# Side-chain substitutions in a minibinder against thermonuclease

The target was a thermonuclease from the Terrabacteria group.

Target sequence: MKYVGPSYKPNNQPFCIDDLPMGGFVKVTFLKIVDGDTAHFLLDGKDVTVRFLVINTPEIHPVVKPYANEAKNYTNQVLSKAKTIYLQSDKNDSLYDDTQSHRLLAWIWADYKLLNYQLVEKGYASVRYVNSEKLSYLDDLYKAQDIAIAKKRGIHNKKDDGKEAA

Starting binder sequence: QLSQDELMELMFQEMMRLVQLNGGNSYFVSYSSDDDDDEEAFFRFMAENFRKAHELNPDEEVSEDVLEFLKRYQ

Predicted complex (target, then binder):
């Protein structure tokens, strides 16, 4: 591997809000949790509600489902502790949720780790809302789900009472 | 001289640039939540996956700071 470029400079940022429609990244600040797959962020000075792409955490309303609070708590802890958060859109899906209006659809990167992946790997989320086989991290999410199933984590920890996985 | 936070941001940005060139192959997405408290393990994970991504784009430029990161976290 050969050196061909200058050292990194902090003000050179290739990721910006104008890139979002093409699957780009934007740096944000965490504001508040809604549930395991939905949170509020400060994006370019505005409070935006973000729905995490391709995953579904158990419902809190109208009735708290198994692991719903665990998923919410995990997401809240990860986002509250993170020094750096990026939202990444996917050019192979809508930028906004047209059924709920005004929710941005994004992959969530907390301290350079994909939160969507970690929620699935822990069994706090399932893979859902797959509208395209070309979604950027779809195969990785299926691998995370296989891990959670194999280790009987969270929503995959079925008991003899026959409760449904979330 | 880059701080650790600045170096991590550089590595992330450079990795994502290579992933986009590779058509979206995302080598570092699969970092286990079980190892989340081990910062050095994550740095080795990033370095290893950067090398894999770069092997698919061997003509891409690599800055001196990235080369030092890769040597440090073998």

Every structure described here, and every gain or loss in binding, was computed rather than measured.

## 1. Positions 28 and 34

The binder was altered by Phe28Trp/Asp34Trp, and its predicted grip on the target loosened. In the binder's loop, Trp28 packed on target Trp109, as phenylalanine had. Asp34, however, had formed a salt bridge with target Arg153, whereas the uncharged Trp34 only grazed target Lys113. The larger rings thus probably added too little to repay the lost charge pair.

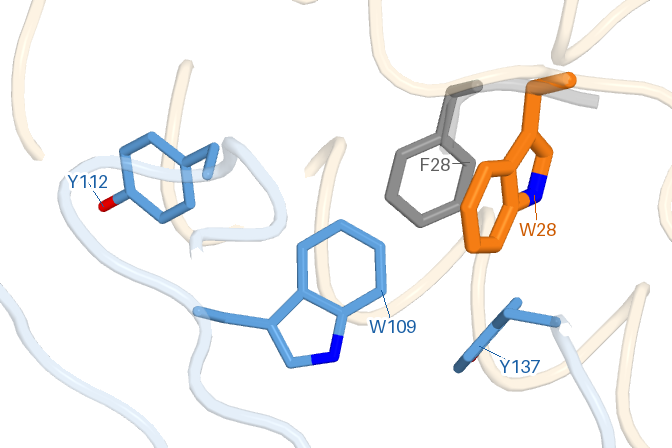
Phe28Trp near target Trp109, Tyr112 and Tyr137, with the old side chain gray, the new one orange and target residues blue. The close-ups each come from a single predicted structure, whose polar contacts are dashed; the text counts only contacts that most of the models share.

## 2. Positions 16 and 34

With Met16Gln/Asp34Thr in the starting sequence, predicted affinity was far lower, and no reliable binding arrangement emerged. Met16, in the binder's first helix, had rested on target Phe25 and Trp109. A polar amide would suit those rings less well, and threonine could not replace the salt bridge to target Arg153. Either loss may have mattered.

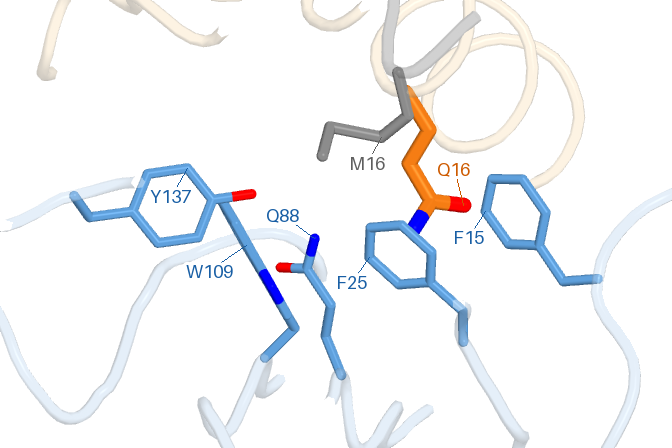
Met16Gln, overlaid on the earlier design's pose, with target Phe25, Gln88 and Trp109.

## 3. Positions 2, 12 and 61

There was reason to expect that Leu2Glu/Phe12Ser/Glu61Met made binding much weaker than at the start. The binder could not be placed with confidence. Its Leu2 had touched target Tyr8, and its Glu61 target Val4. Phe12, in the first helix, had nestled among target Phe25, Tyr86, Trp109 and Tyr112. A small, polar serine would leave that aromatic pocket largely empty, a plausible cause, though not one tested alone.

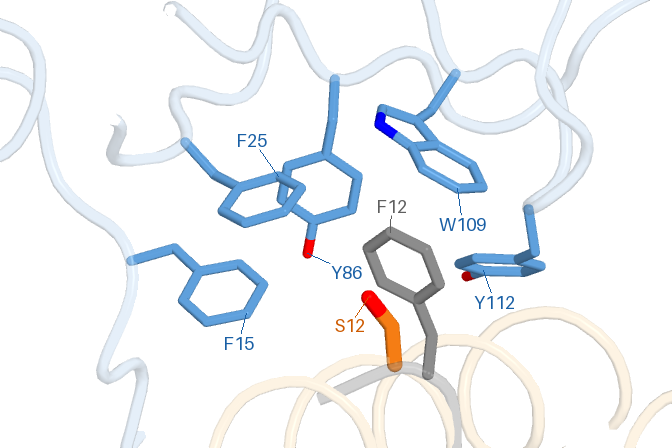
Phe12Ser, overlaid on the earlier design's pose, with target Phe25, Tyr86, Trp109 and Tyr112.

## 4. Positions 12, 50 and 64

What Phe12Tyr/Phe50Tyr/Glu64Gln did to predicted binding, relative to the starting design, was reduce it sharply, leaving no dependable model of the complex. Binder Phe50, in the second helix, had packed on target Met1, and Glu64, in the third, on target Tyr3. Tyr12 retained a ring but added a hydroxyl, which may have lacked room or a hydrogen-bonding partner in the aromatic pocket.

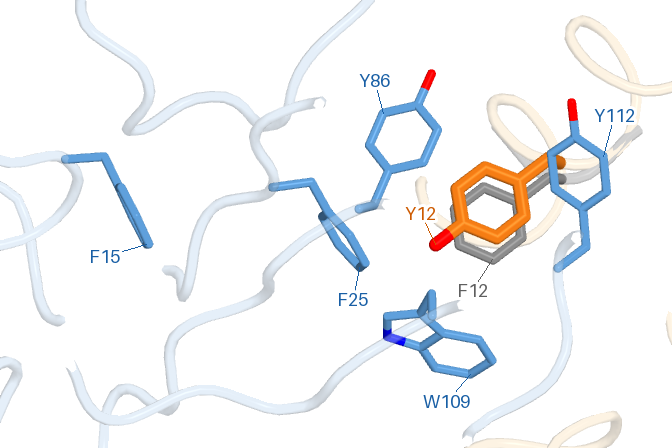
Phe12Tyr with target Phe25, Tyr86, Trp109 and Tyr112.

## 5. Positions 29 and 33

The next design carried Val29His/Ser33Lys, and modelled binding worsened. Binder Val29 had packed against target Trp109, Leu114, Tyr117, Tyr137 and Asp140; histidine offered only a hydrogen bond to Asp140. Binder Ser33 had hydrogen-bonded to target Glu121 and touched Gln118 and Lys122, but lysine found no lasting partner despite the nearby acid. Binder Leu67 also left target Met1. The loop apparently lost more than it gained.

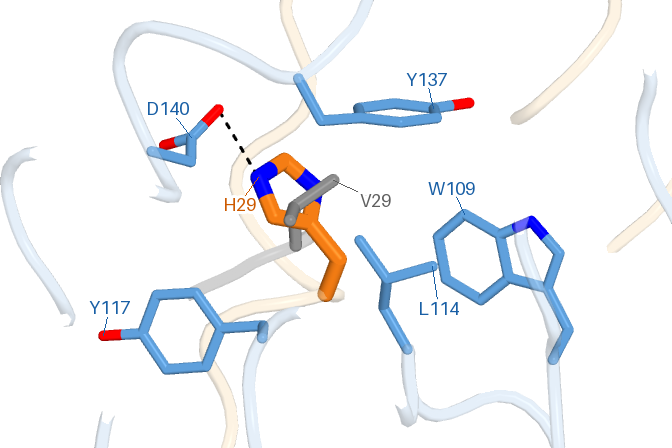
Val29His with target Trp109, Leu114, Tyr117, Tyr137 and Asp140.

## 6. Positions 9, 16 and 31

Glu9Val/Met16Val/Tyr31Asp was introduced into the starting binder, whose predicted hold slackened greatly, with no trustworthy placement on the target. Binder Glu9 had made a salt bridge with target Lys27 and a hydrogen bond to Tyr86, both impossible for a valine side chain. Valine also has less reach than Met16 and favors helices less. Asp31 removed a ring that had lain against target Lys113. The individual costs could not be separated.

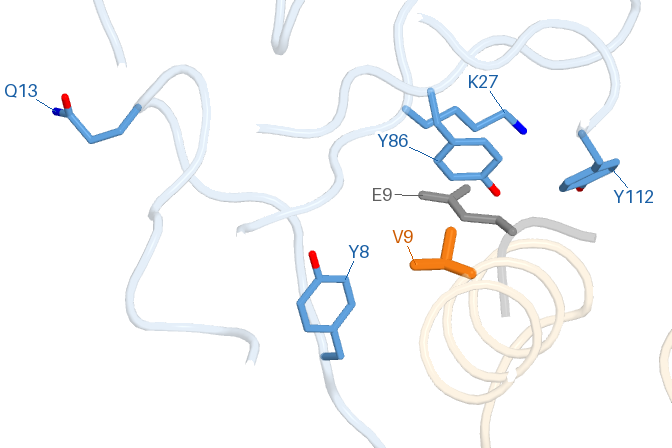
Glu9Val with target Lys27, Tyr86 and Tyr112.

## 7. Positions 12 and 34

Once Phe12Tyr/Asp34Glu was in the sequence, computed affinity fell far below that of the start, and the binding geometry was again uncertain. Both substitutions were conservative, and Glu34 kept the charge that had paired with target Arg153. The shared Tyr12 in designs 4 and 7 suggested that the pocket disfavored a hydroxyl, although the longer acid could also have contributed.

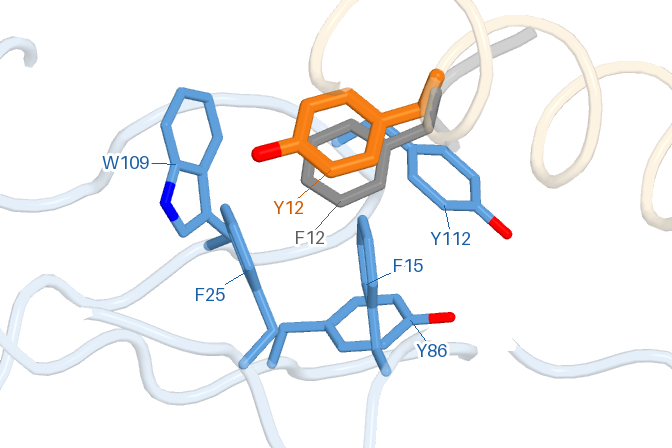
Phe12Tyr, overlaid on the earlier design's pose, with target Phe25, Tyr86, Trp109 and Tyr112.

## 8. Positions 30 and 31

Ser30Gly/Tyr31Trp was expected to make binding stronger than at the start. Binder Trp31 preserved the packing on target Lys113 and added a backbone hydrogen bond to Gln118. Gly30 gave up most of serine's contact with target Tyr117, and binder Ser33 lost a hydrogen bond to Glu121. Glycine's flexibility may have helped the loop accommodate the larger ring. This became the best design so far, and both substitutions were carried forward.

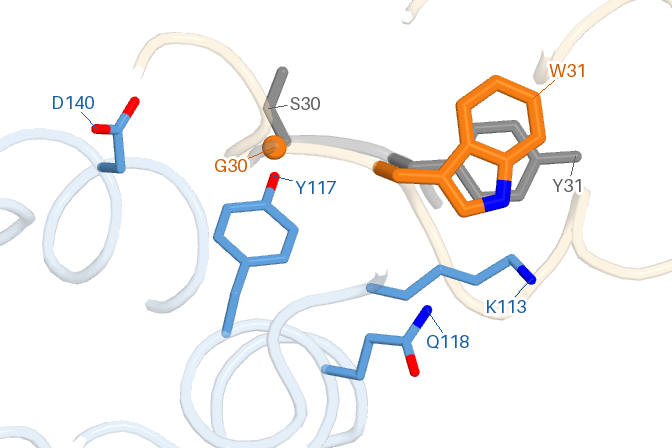
Tyr31Trp and Ser30Gly with target Lys113, Tyr117, Gln118 and Asp140.

## 9. Positions 32 and 61

Relative to design 8, the effect of Ser32Asp/Glu61Lys on predicted binding was to improve it. Local contacts did not explain why: binder Asp32 exchanged a hydrogen bond to target Glu121 for a like-charge approach, and position 61 had no stable contact before or after.

The binder shifted, however. Its Met16 reached target Gln88, Trp31 packed on Gln118, and Ser33 recovered its bond to Glu121. Meanwhile, its Phe12 left target Phe25, and Val29 left Trp109 and Leu114. Both substitutions were kept, making this the best design so far.

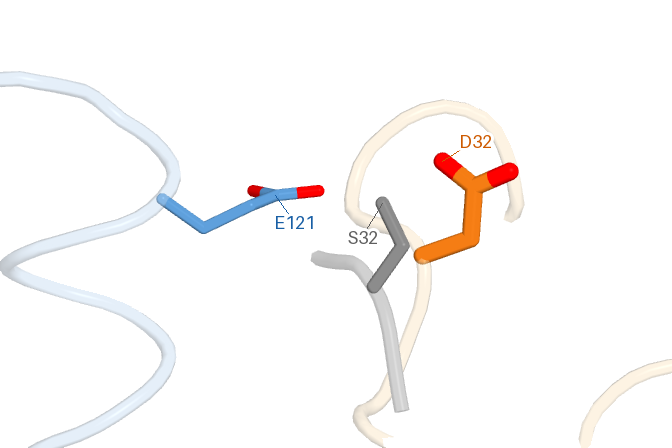
Ser32Asp with target Glu121.

## 10. Positions 9 and 20

With Glu9Lys/Gln20Val, modelled binding was much worse than in design 9. Binder Lys9 reversed the charge that had paired with target Lys27, and only brushed Tyr86 and Tyr112. Further along the helix, Gln20 had hydrogen-bonded to the backbone of target Gly23 and packed on Phe25; valine did neither. The binder moved, regaining some hydrophobic packing but breaking the links from its Asp5 to target Lys83 and its Gln13 to Tyr86. The helix seemed to depend on these polar attachments.

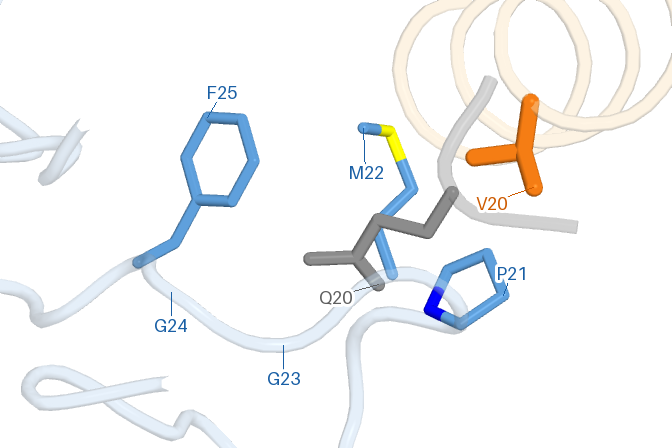
Gln20Val with target Gly23, Gly24 and Phe25.

## 11. Positions 12 and 13

Design 9 was altered by Phe12Leu/Gln13His, and its predicted grip loosened severely, with no convincing bound structure. Binder Phe12 had packed on target Tyr86, Trp109 and Tyr112, while Gln13 hydrogen-bonded to Tyr86. Leucine is hydrophobic but lacks a flat aromatic face, and histidine places its polar atoms differently from glutamine. Shape may therefore have mattered as much as chemical class.

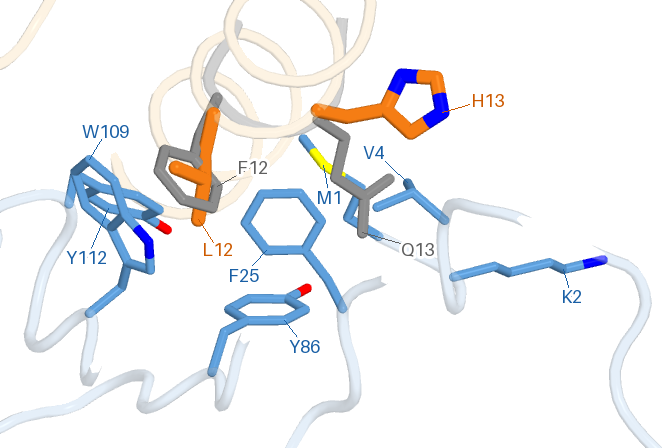
Phe12Leu and Gln13His with target Phe25, Tyr86, Trp109 and Tyr112.

## 12. Positions 9 and 20

Once Glu9Asp/Gln20Lys was present, predicted affinity was lower than in design 9. Binder Asp9 maintained the salt bridge to target Lys27 and engaged both Tyr86 and Tyr112. Lys20, in contrast, lost glutamine's contacts with target Gly23 and Phe25, making it the likelier liability. Some hydrophobic packing returned elsewhere, but binder Met16 left target Gln88, Trp31 left Gln118, and Gly24 lost a backbone hydrogen bond to Ser136.

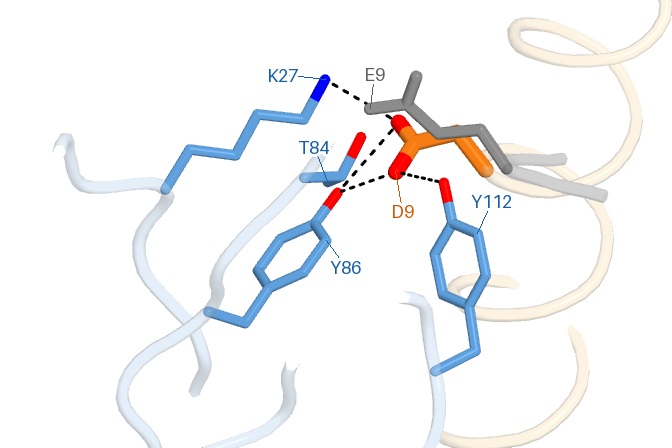
Glu9Asp with target Lys27, Thr84, Tyr86 and Tyr112.

## 13. Positions 5 and 32

There was reason to expect that Asp5Gly/Asp32Ser weakened binding compared with design 9. Restoring binder Ser32 replaced the like-charge approach to target Glu121 with a hydrogen bond. Gly5, however, forfeited the salt bridge to target Lys83 and may have destabilized the first helix. Those costs could have outweighed the local repair, but the value of Asp32 itself remained unresolved.

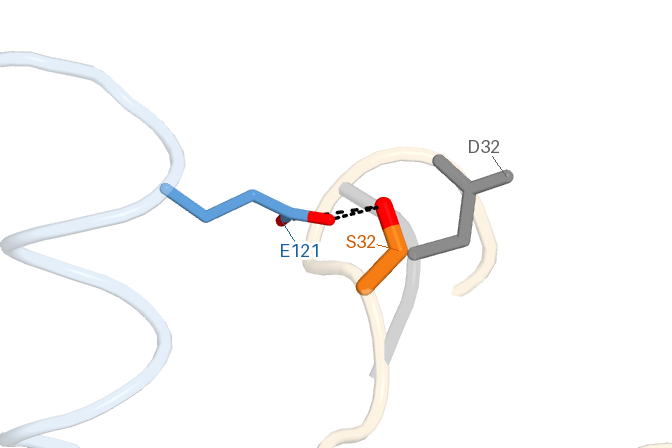
Asp32Ser with target Glu121.

## 14. Positions 20 and 34

What Gln20Glu/Asp34Tyr did to computed binding, relative to design 9, was reduce it. Binder Glu20 still packed on target Phe25 but lost the hydrogen bond to the Gly23 backbone, probably because a carboxylate lacks the amide's donor group. Binder Asp34 had by now paired with both Lys151 and Arg153 of the target, whereas tyrosine made no persistent contact.

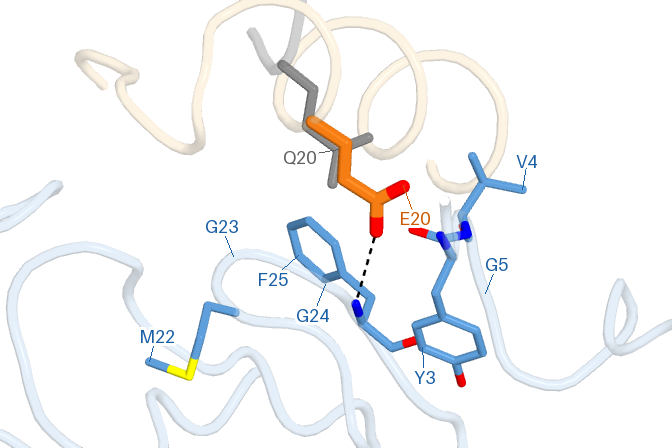
Gln20Glu with target Gly23, Gly24 and Phe25.

## 15. Positions 30 and 42

Gly30Ser/Phe42His was examined next, and predicted binding worsened against design 9. Binder Ser30 restored packing on target Tyr117. In the second helix, Phe42 had lain against target Tyr112 and Lys113; histidine kept Lys113 and hydrogen-bonded to the Asp111 backbone, but left Tyr112. The new polar contact may not have repaid the aromatic packing, or serine may have restricted the loop.

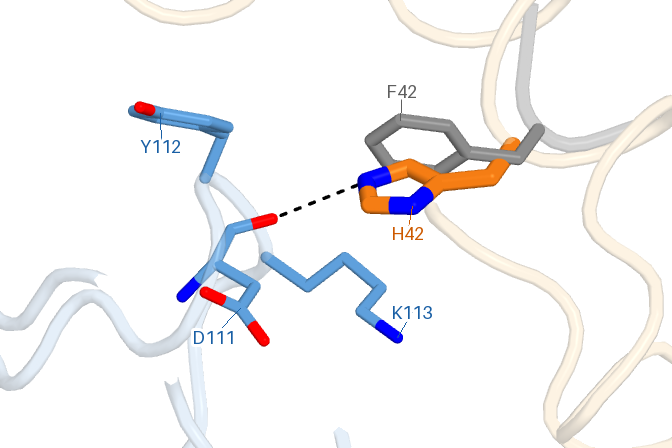
Phe42His with target Asp111, Tyr112 and Lys113.

## 16. Positions 8, 30 and 31

The binder was given Met8Arg/Gly30Ser/Trp31Tyr, and its modelled hold was looser than that of design 9. Binder Met8 had packed on target Tyr112, which arginine scarcely reached. Ser30 touched target Tyr117 and hydrogen-bonded to Asp140, but the smaller Tyr31 kept only Lys113, losing Gln118. The binder shifted, and its Gln13 and Gln20 lost their hydrogen bonds to the target. Reduced packing at positions 8 and 31 was a plausible cause.

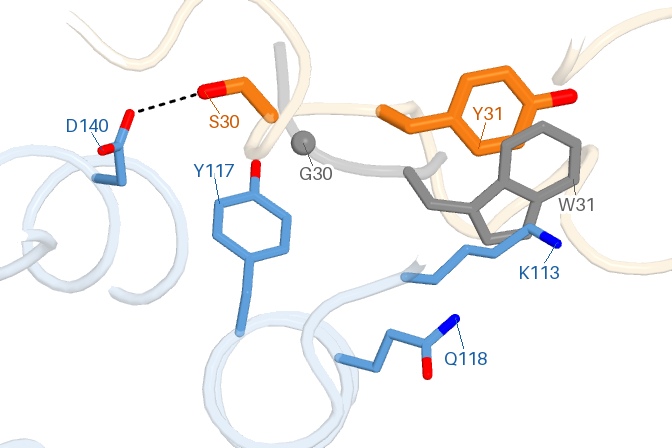
Trp31Tyr and Gly30Ser with target Lys113, Tyr117, Gln118 and Asp140.

## 17. Positions 27, 56 and 59

With Tyr27Phe/Leu56Val/Asp59Gly in the sequence, predicted affinity was higher than in design 9. Binder Tyr27 had only skimmed target Asp140, and none of the new residues contacted the target consistently. The neighboring binder Phe28, however, gained packing on target Leu114, Tyr117 and Asp140. The benefit was probably indirect, through a resettled loop, and could not be assigned to one substitution. All three were carried forward in the new best design so far.

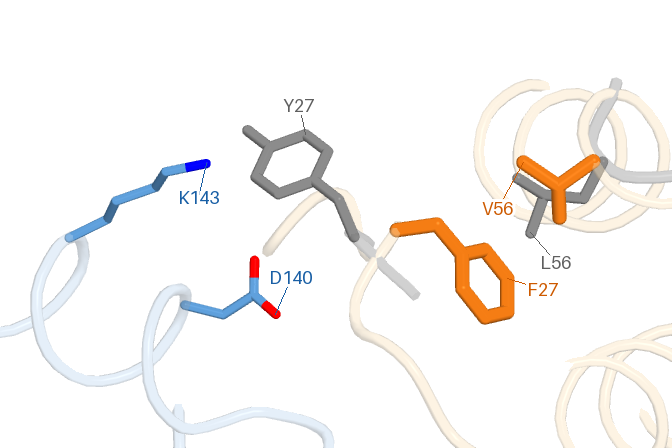
Tyr27Phe and Leu56Val with target Asp140 and Lys143.

## 18. Positions 25 and 31

Asn25Phe/Trp31Tyr was expected to make binding much weaker than in design 17. Binder Asn25 had lightly touched target Ser136, and phenylalanine found no stable partner. Tyr31 again held target Lys113 but not Gln118. As the binder shifted, its Gly24 lost the backbone bond to target Ser136 and its Phe28 left Leu114. Asparagine readily adopts turn conformations, so its removal may have reshaped the loop and compounded the loss of tryptophan.

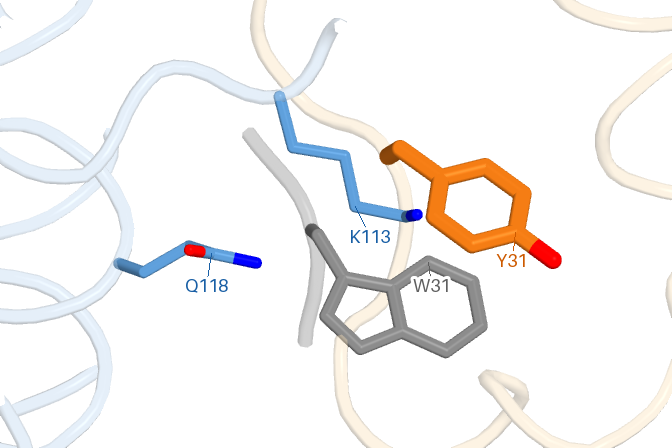
Trp31Tyr with target Lys113 and Gln118.

## What the predictions favor

Design 17 was the best overall, with a confidently modelled interface and far better predicted binding than the start. It carried Tyr27Phe/Ser30Gly/Tyr31Trp/Ser32Asp/Leu56Val/Asp59Gly/Glu61Lys.

Final binder sequence: QLSQDELMELMFQEMMRLVQLNGGNSFFVGWDSDDDDDEEAFFRFMAENFRKAHEVNPGEKVSEDVLEFLKRYQ

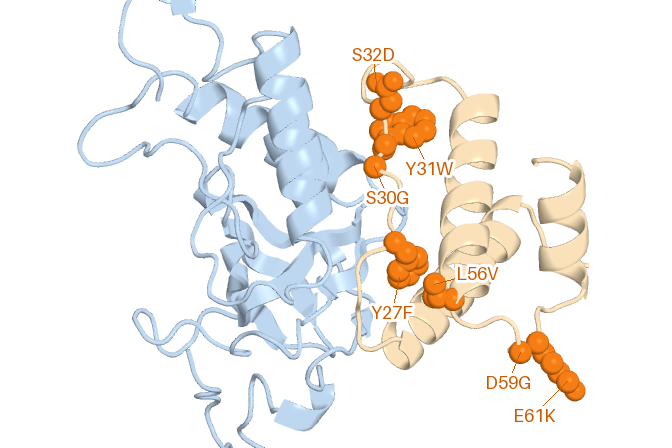
The final complex, with the target pale blue, the binder pale orange and side chains that differ from the start as orange spheres.

On the binder's first helix, the predictions favored hydrophobic Met8, Phe12 and Met16 against the target's aromatic surface of Phe25, Tyr86, Trp109 and Tyr112. Around these, they favored acids at positions 5 and 9 for target Lys83 and Lys27, and glutamines at 13 and 20 for Tyr86 and the Gly23 backbone. Phe42, Phe45 and Met46 of the second helix added packing on target Tyr112 and Lys113.

In the binder's loop, they favored Phe28 in the hollow lined by target Trp109, Leu114, Tyr117 and Tyr137, and flexible Gly30 beside a large Trp31 spanning Lys113 and Gln118. Small polar Ser26 and Ser33 bonded to target Asp140 and Glu121, while acidic Asp34 paired with Lys151 and Arg153.

Because substitutions were always combined, the cautions apply to patterns rather than proven single effects. The predictions argued against replacing binder Phe12, even with tyrosine or leucine, shortening Met16 or making it polar, removing the acids at 5, 9 or 34, giving up the Gln20 amide, or shrinking Trp31.